Student: The target is a DUF7684 domain-containing protein from Pseudomonadota. Its sequence, possibly one domain of the whole, is: MPNPAEYLHLRPESPLPPVTAQAPYRAVAVIDAEVSWSWQVELSNWLVRSGCLYMMAWGLNCSSWDDSVDVANIEQFEPANIPEDKFVMTTWHADKPLSEAFWFSKNCASHPVVKLDRIVVIHIAAEAREKELLTAYREA

The starting design is a 68-residue minibinder: QSEEELEEQKKIHETKIIKYLTYTALLKLGTPEGKEIAKEIKEKAEKYPDNKEAKELLKFLEEYLKNN

Computed backbone of the complex, before any changes:
Amino acid sequence: MPNPAEYLHLRPESPLPPVTAQAPYRAVAVIDAEVSWSWQVELSNWLVRSGCLYMMAWGLNCSSWDDSVDVANIEQFEPANIPEDKFVMTTWHADKPLSEAFWFSKNCASHPVVKLDRIVVIHIAAEAREKELLTAYREA
Amino acid sequence: QSEEELEEQKKIHETKIIKYLTYTALLKLGTPEGKEIAKEIKEKAEKYPDNKEAKELLKFLEEYLKNN
Repeated sequence: MPNPAEYLHLRPESPLPPVTAQAPYRAVAVIDAEVSWSWQVELSNWLVRSGCLYMMAWGLNCSSWDDSVDVANIEQFEPANIPEDKFVMTTWHADKPLSEAFWFSKNCASHPVVKLDRIVVIHIAAEAREKELLTAYREA
Repeated sequence: QSEEELEEQKKIHETKIIKYLTYTALLKLGTPEGKEIAKEIKEKAEKYPDNKEAKELLKFLEEYLKNN
């Protein structure tokens, strides 16, 4: 049985949880709402600092989230010198169902040097949809 | 996983490395450290001689280093 996904609901423009050291993880960012650029940058930095090493974006403007996480990763380290075990993989999944992003997260999203045992569904939305998304994740 | 899925992840990883090197160039070459950063990026991009984007980045970096 694969490990169950964790779920984190984040309201646009709201304060982010404290950054604490945690085991590295894969994230599926389900972008279900528009956000300001400044908050998107803040969340992208939070992802990198909190231990995300593979971010898979799906939803509104998902390719821009791929870019903002890349920039956050570069800005954390000396230029051109991101350690291999801190290198954040990113993909974006436009014009595809959410089930494809969840399937990709389970079956394809491996990091070149770090084993990633945790998967977190990061749900960016006005309202939480935990049961629906975790059911969709499990069934994908 | 399958050999096809592993090869796909290797291609994603290579693409991401080149993207990072390109973004680093866009963000940092205009700084006082730009010449040293360009040399570091060039060394890393040279590891991907068959990658089209890496070749374009290398051409840009070689021109930058001649002019700075």

Where does it sit on the target?

Tutor: Its first helix crosses an acidic patch at target D66, D67 and D70 and a hydrophobic surface including I74, F87, M89 and F104. Its second helix meets the target loop at P79 and A80. All structures here are computer models, and the effects on binding are predicted from them, not measured.

Student: Do the binder mutations E5S, K19H and T24I help or harm binding?

Tutor: They are predicted to harm it greatly. Binder K19 forms salt bridges with all three target aspartates, T24 rests against target P79, and E5 is peripheral. The variant cannot be placed reliably, perhaps because a shorter, mostly neutral histidine cannot replace those bridges.

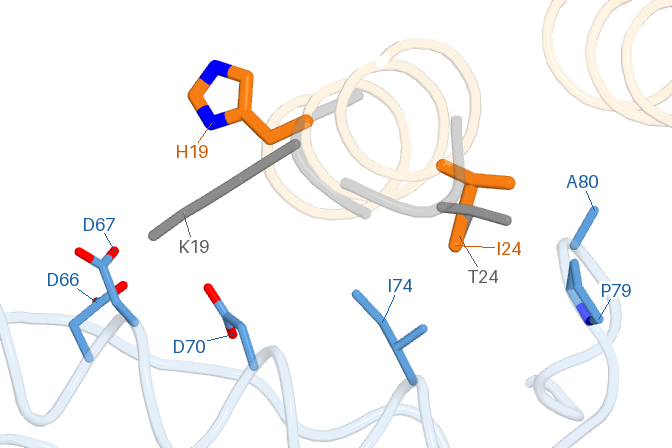
T24I and K19H near target D66, D67, D70 and P79, with old side chains gray, new ones orange and target residues blue. Dashes in these pictures mark polar contacts in a single prediction; some don't hold up in repeat predictions, and the text doesn't count them.

Student: What is the expected outcome of I12F, Y23T and K28H?

Tutor: Probably diminished binding. The binder shifts, losing I12's packing on target M89, T91 and F104, Y23's hydrogen bond to target D67 and K28's salt bridge to target E75. F12 and T23 find no lasting partners, and H28 only grazes target W37.

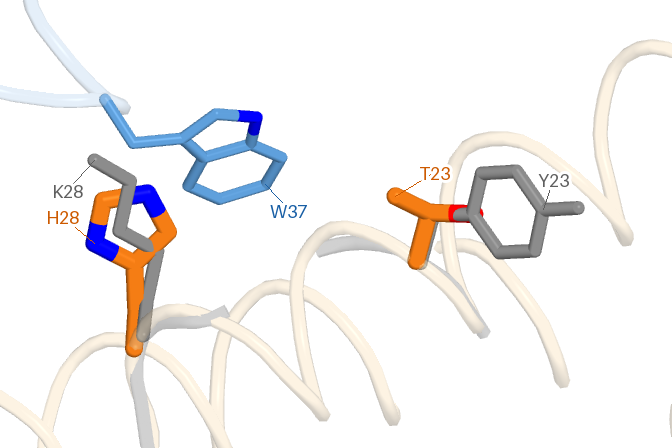
Y23T and K28H with target W37, the old binder overlaid on the new pose.

Student: With I17S, Y23V and I37L, would the complex be more or less stable?

Tutor: Much less stable, by prediction, with no dependable arrangement. Binder I17 normally covers target F87, Y23 lies against target D70, V71 and I74, and I37 meets target P79. Polar serine may suit the phenylalanine poorly, but its effect is not isolated.

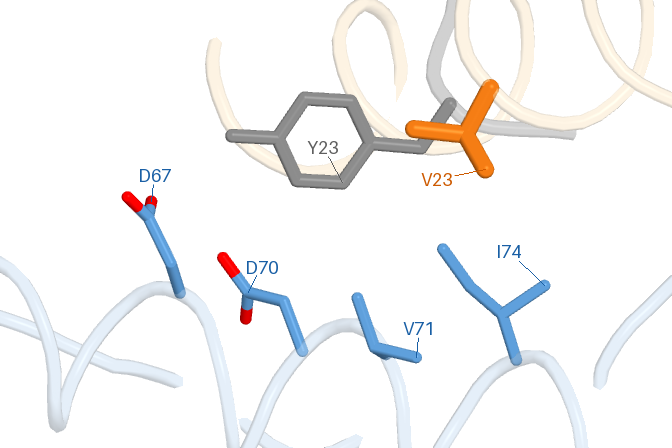
Y23V beside target D67, D70, V71 and I74.

Student: What do K16V, Y20W and Y23F do to the strength of the complex?

Tutor: They weaken it in the model. The binder repositions, putting V16 on target M89 and T91, W20 on E84, F87 and P112, and F23 on I74, I82 and F87. This packing apparently fails to repay the lost polar contacts, including K16's salt bridges to target D66 and D70.

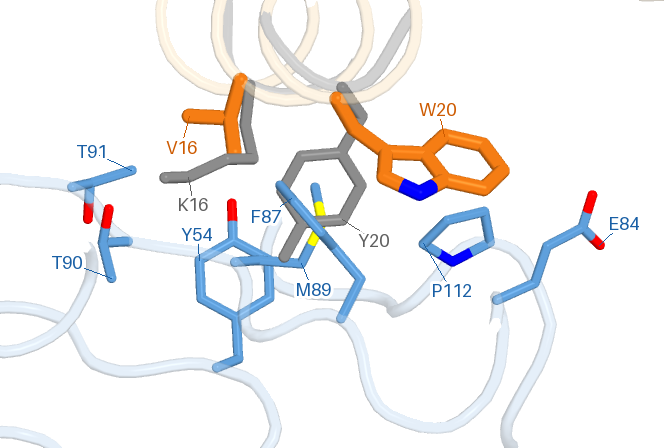
Y20W and K16V near target F87, M89, T91 and P112, the old binder overlaid on the new pose.

Student: Are Q1S, I17L and E40M likely to hurt the interaction?

Tutor: Yes, they likely hurt it badly, and no clear binding mode emerges. Binder Q1 and E40 hardly reach the target, whereas I17 presses on target F87. Leucine's different branching might matter, but the contacts do not explain so large a loss.

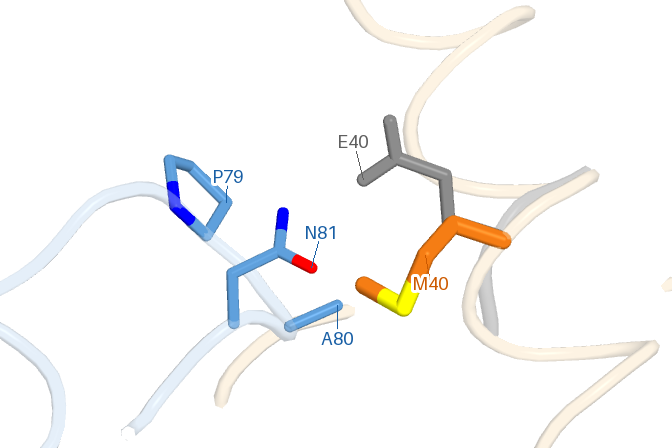
E40M near target P79, A80 and N81, the variant overlaid on the earlier pose.

Student: Do K19R, K28R and K44R help or harm?

Tutor: They harm predicted binding severely, leaving the binder's placement uncertain. The lysines meet the target's aspartate patch, E75 and A80, respectively. Arginine keeps the positive charge, so its longer reach or broad, flat tip may fit poorly at one or more of these positions.

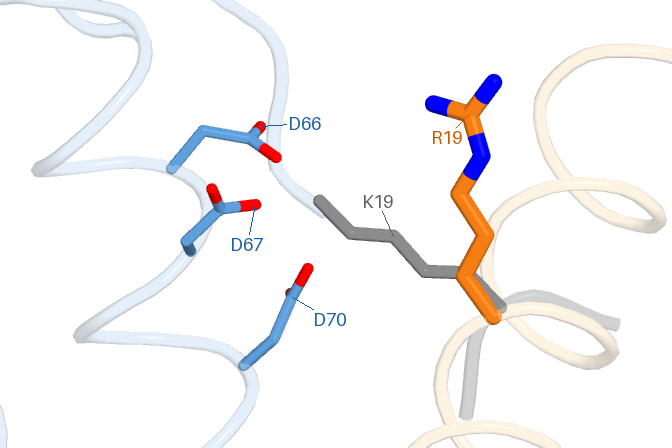
K19R facing target D66, D67 and D70, the variant overlaid on the earlier pose.

Student: What should I expect from K16S, I17K and I37V?

Tutor: Probably weaker binding, with no trustworthy model of the new contacts. Serine cannot reproduce K16's salt bridges, K17 brings charge to where isoleucine covered target F87, and V37 offers target P79 less surface. Any of these could contribute.

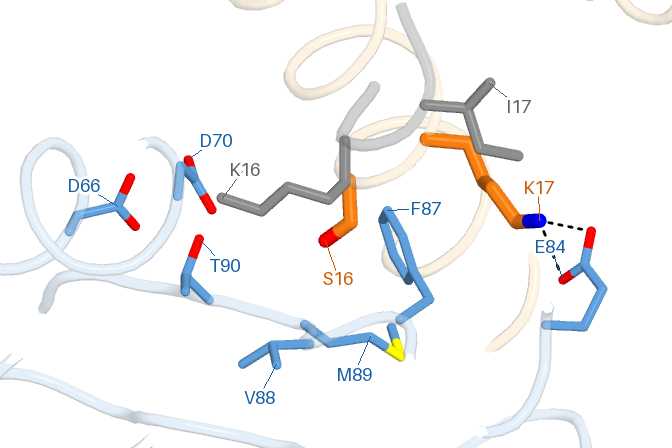
K16S and I17K near target D66, D70, F87 and T90.

Student: Would H13W, K19N and T24I make the complex more or less stable?

Tutor: Far less stable, according to the prediction, and the docking is unresolved. Binder H13 nestles among target F87, M89 and P112, where tryptophan may be too bulky. However, this variant shares T24I and the loss of K19 with the first, so tryptophan need not be responsible.

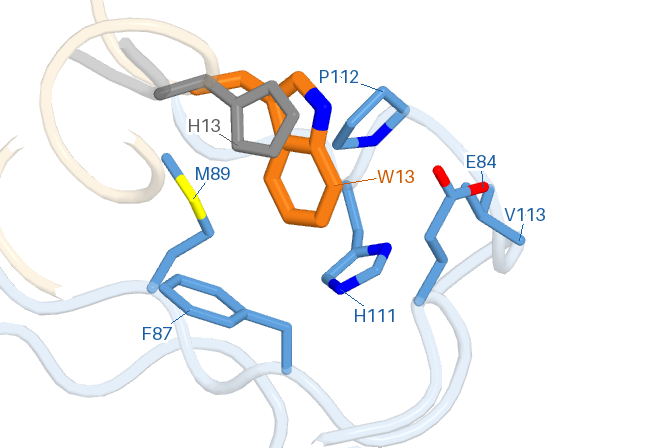
H13W among target F87, M89 and P112.

Student: How do E8D, K19I and L27E affect the strength of the complex?

Tutor: They are expected to weaken it sharply, and no convincing pose remains. Binder E8 and L27 make only glancing contacts beforehand. Removing K19's charge at the aspartate patch while adding a glutamate near target E75 plausibly spoils the electrostatic match.

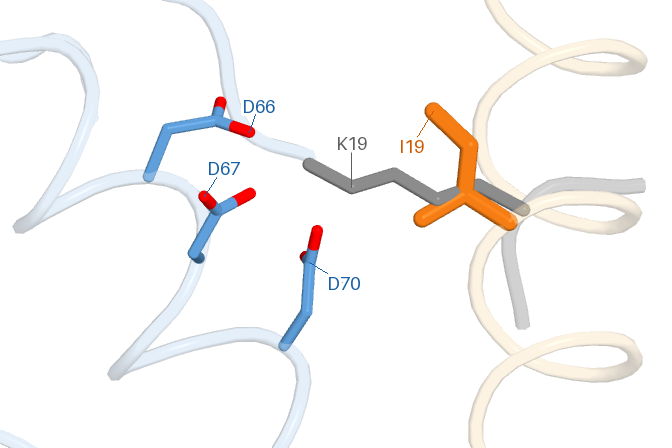
K19I facing target D66, D67 and D70, the variant overlaid on the earlier pose.

Student: Is the interaction likely to suffer from Q9K, H13F and Y23K?

Tutor: Yes, it likely suffers. Binder K23 forms salt bridges with target D67 and D70, but K19 loses its bridge to D67, suggesting that the lysines compete. F13 still lies on target F87 and P112. Meanwhile, Q9's hydrogen bonds to target Y54 and C108 vanish, and I12 slips off target M89 and T91.

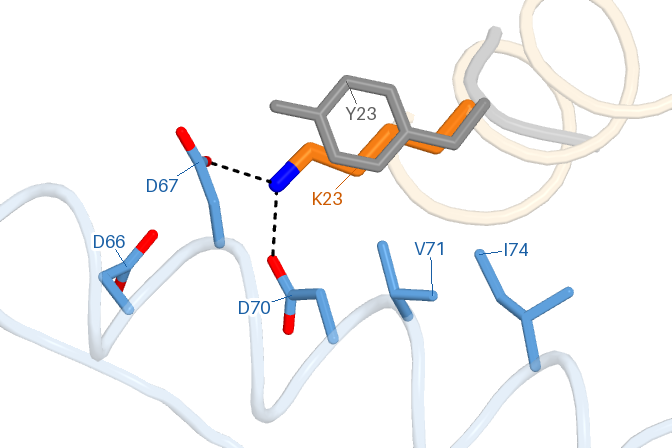
Y23K beside target D66, D67, D70 and I74.

Student: Tell me plainly whether Q9P, I12M and Y23M help or harm.

Tutor: They harm binding in the model. Binder P9 merely brushes target S110, M12 retains only target F104, and M23 only target D70, although K16 gains contact with target M89. Proline also lacks a backbone hydrogen-bond donor and may distort the helix.

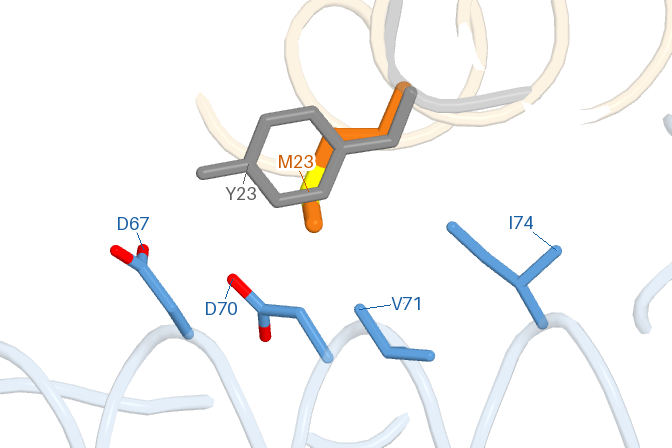
Y23M beside target D67, D70, V71 and I74.

Student: What is the expected outcome of Q9I, T24M and L27Y?

Tutor: Probably much poorer binding, so the starting design remains the running best. Isoleucine cannot make Q9's side-chain hydrogen bonds, and the larger residues at 24 and 27 might crowd target P79 and I74. Without a reliable structure, that stays conjecture.

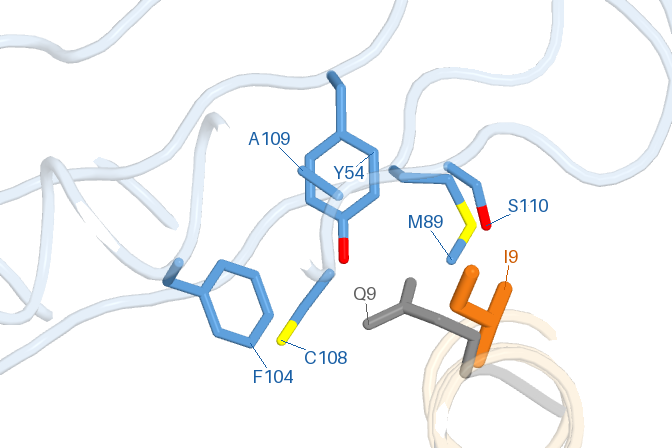
Q9I near target Y54, F104 and C108, the variant overlaid on the earlier pose.

Student: With H13Y, Y23I and K28Y, would the complex be more or less stable?

Tutor: Much more stable, by prediction, and all three mutations enter the running best. Binder Y13 keeps histidine's partners, target F87, M89 and P112. I23 touches just target I74, giving up the hydrogen bond to D67, and Y28 stays on target P79 without the salt bridge to E75. The tyrosine rings may cover these nonpolar surfaces better, though no single mutation can take the credit.

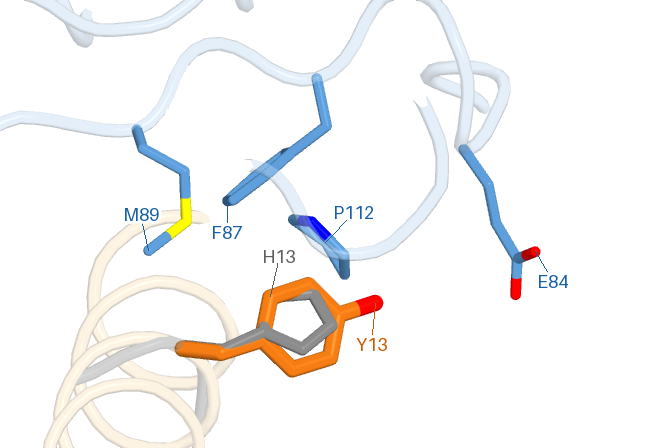
H13Y among target E84, F87, M89 and P112.

Student: What do Y13H, Y28K and E40K do to the strength of that complex?

Tutor: They weaken it greatly in the model. The restored H13 and K28 touch the same residues as the tyrosines, binder 40 loses a hydrogen bond it had acquired to target N81, and T24 leaves target A80. This supports a role for one or both tyrosines, although E40K clouds the comparison.

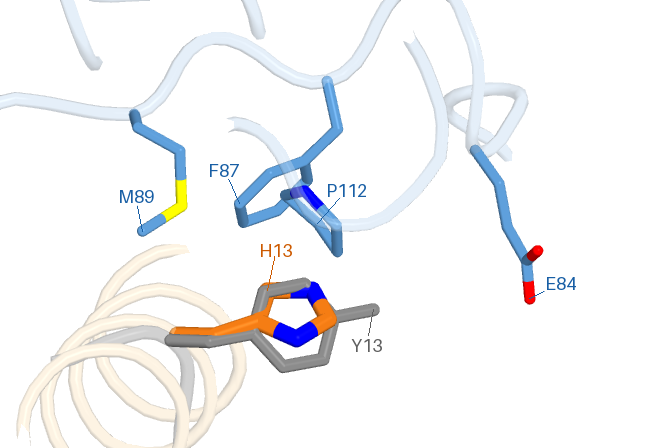
Y13H among target E84, F87, M89 and P112.

Student: Are I12M, Y20V and E40K likely to hurt the interaction?

Tutor: No, they are predicted to help, and this variant becomes the running best. Binder V20 keeps target I74 and F87 but gives up tyrosine's hydrogen bonds to the backbone of target A80, N81 and I82. K40 lies along target A80 and N81, and I23 gains target D70. M12 holds only target F104, and Q9 loses its bond to target C108. With so much lost, the contacts do not readily explain the gain.

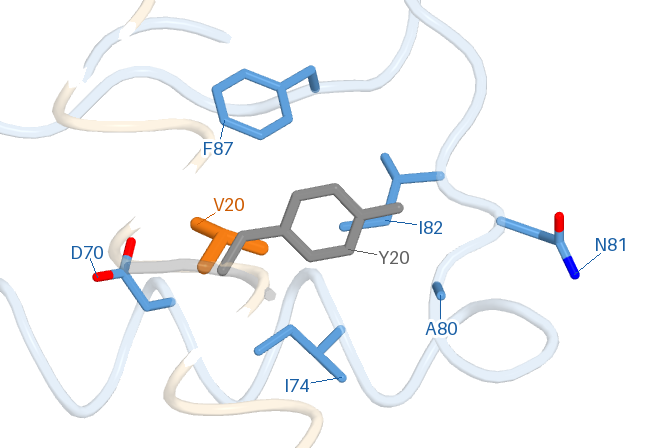
Y20V near target I74, A80, N81, I82 and F87.

Student: From there, do M12I, K16L and K40E help or harm?

Tutor: They do great harm to predicted binding. The binder moves: L16 lands on target V71, I74, E75 and E78, I12 has no consistent partner, and E40 skims target T91 and W92. Since two mutations restore earlier residues, the likeliest cause is losing K16's bridges to target D66 and D70 and its hydrogen bond to T90.

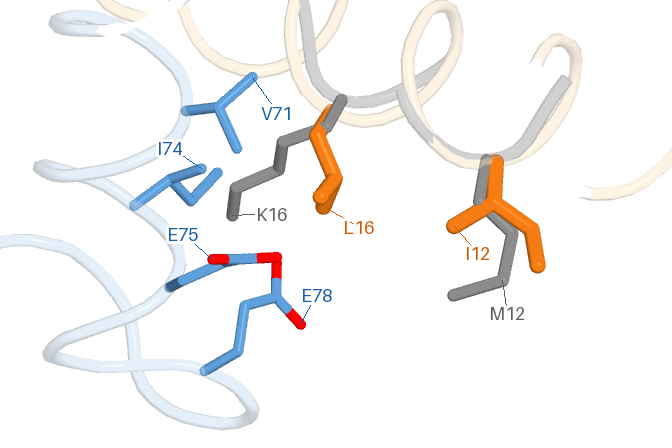
K16L and M12I with target V71, I74, E75 and E78, the old binder overlaid on the new pose.

Student: What should I expect from Q1S, I23V and I41H?

Tutor: Probably greatly diminished binding. Binder V23 keeps target I74 but no longer reaches D70, and S1 makes no lasting contact. H41 settles on target A80 while binder T24 and K44 lose it, so histidine may displace them. New contacts from Q9 to target C108 and from T24 to target I74 apparently do not compensate.

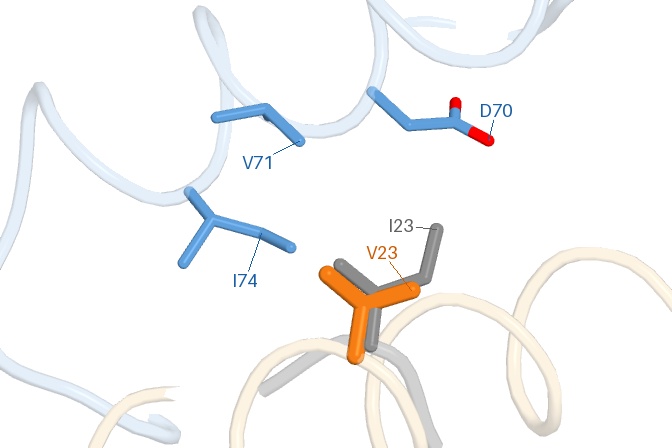
I23V beside target D70, V71 and I74.

Student: Which design is best overall?

Tutor: The one carrying I12M, H13Y, Y20V, Y23I, K28Y and E40K. It is predicted to bind far better than the start, and its interface is modelled with confidence. Its sequence is: QSEEELEEQKKMYETKIIKVLTITALLYLGTPEGKEIAKKIKEKAEKYPDNKEAKELLKFLEEYLKNN

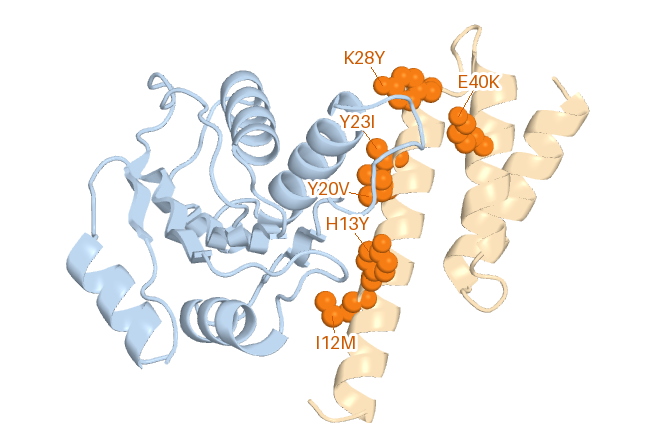
The final complex, with the target pale blue, the binder pale orange and side chains that differ from the start as orange spheres.

Student: So what does this target want from a binder?

Tutor: The predictions favor lysines at binder 16 and 19 against the target's D66, D67 and D70 patch, surrounded by nonpolar packing. That means tyrosine at 13 on target F87, M89 and P112, tyrosine at 28 on target P79, and aliphatic I17, V20 and I23 over target F87 and I74. At one end, binder M12 meets target F104 and Q9 hydrogen-bonds to target S110. At the other, binder T24, I37, K40 and K44 hold the target loop from P79 to N81.

They disfavor variants that replace either central lysine, exchange Q9 or I17, enlarge T24, or put histidine at 41 beside that loop. Because every mutation comes with others, these are preferences among combinations, and each position's own share remains an inference.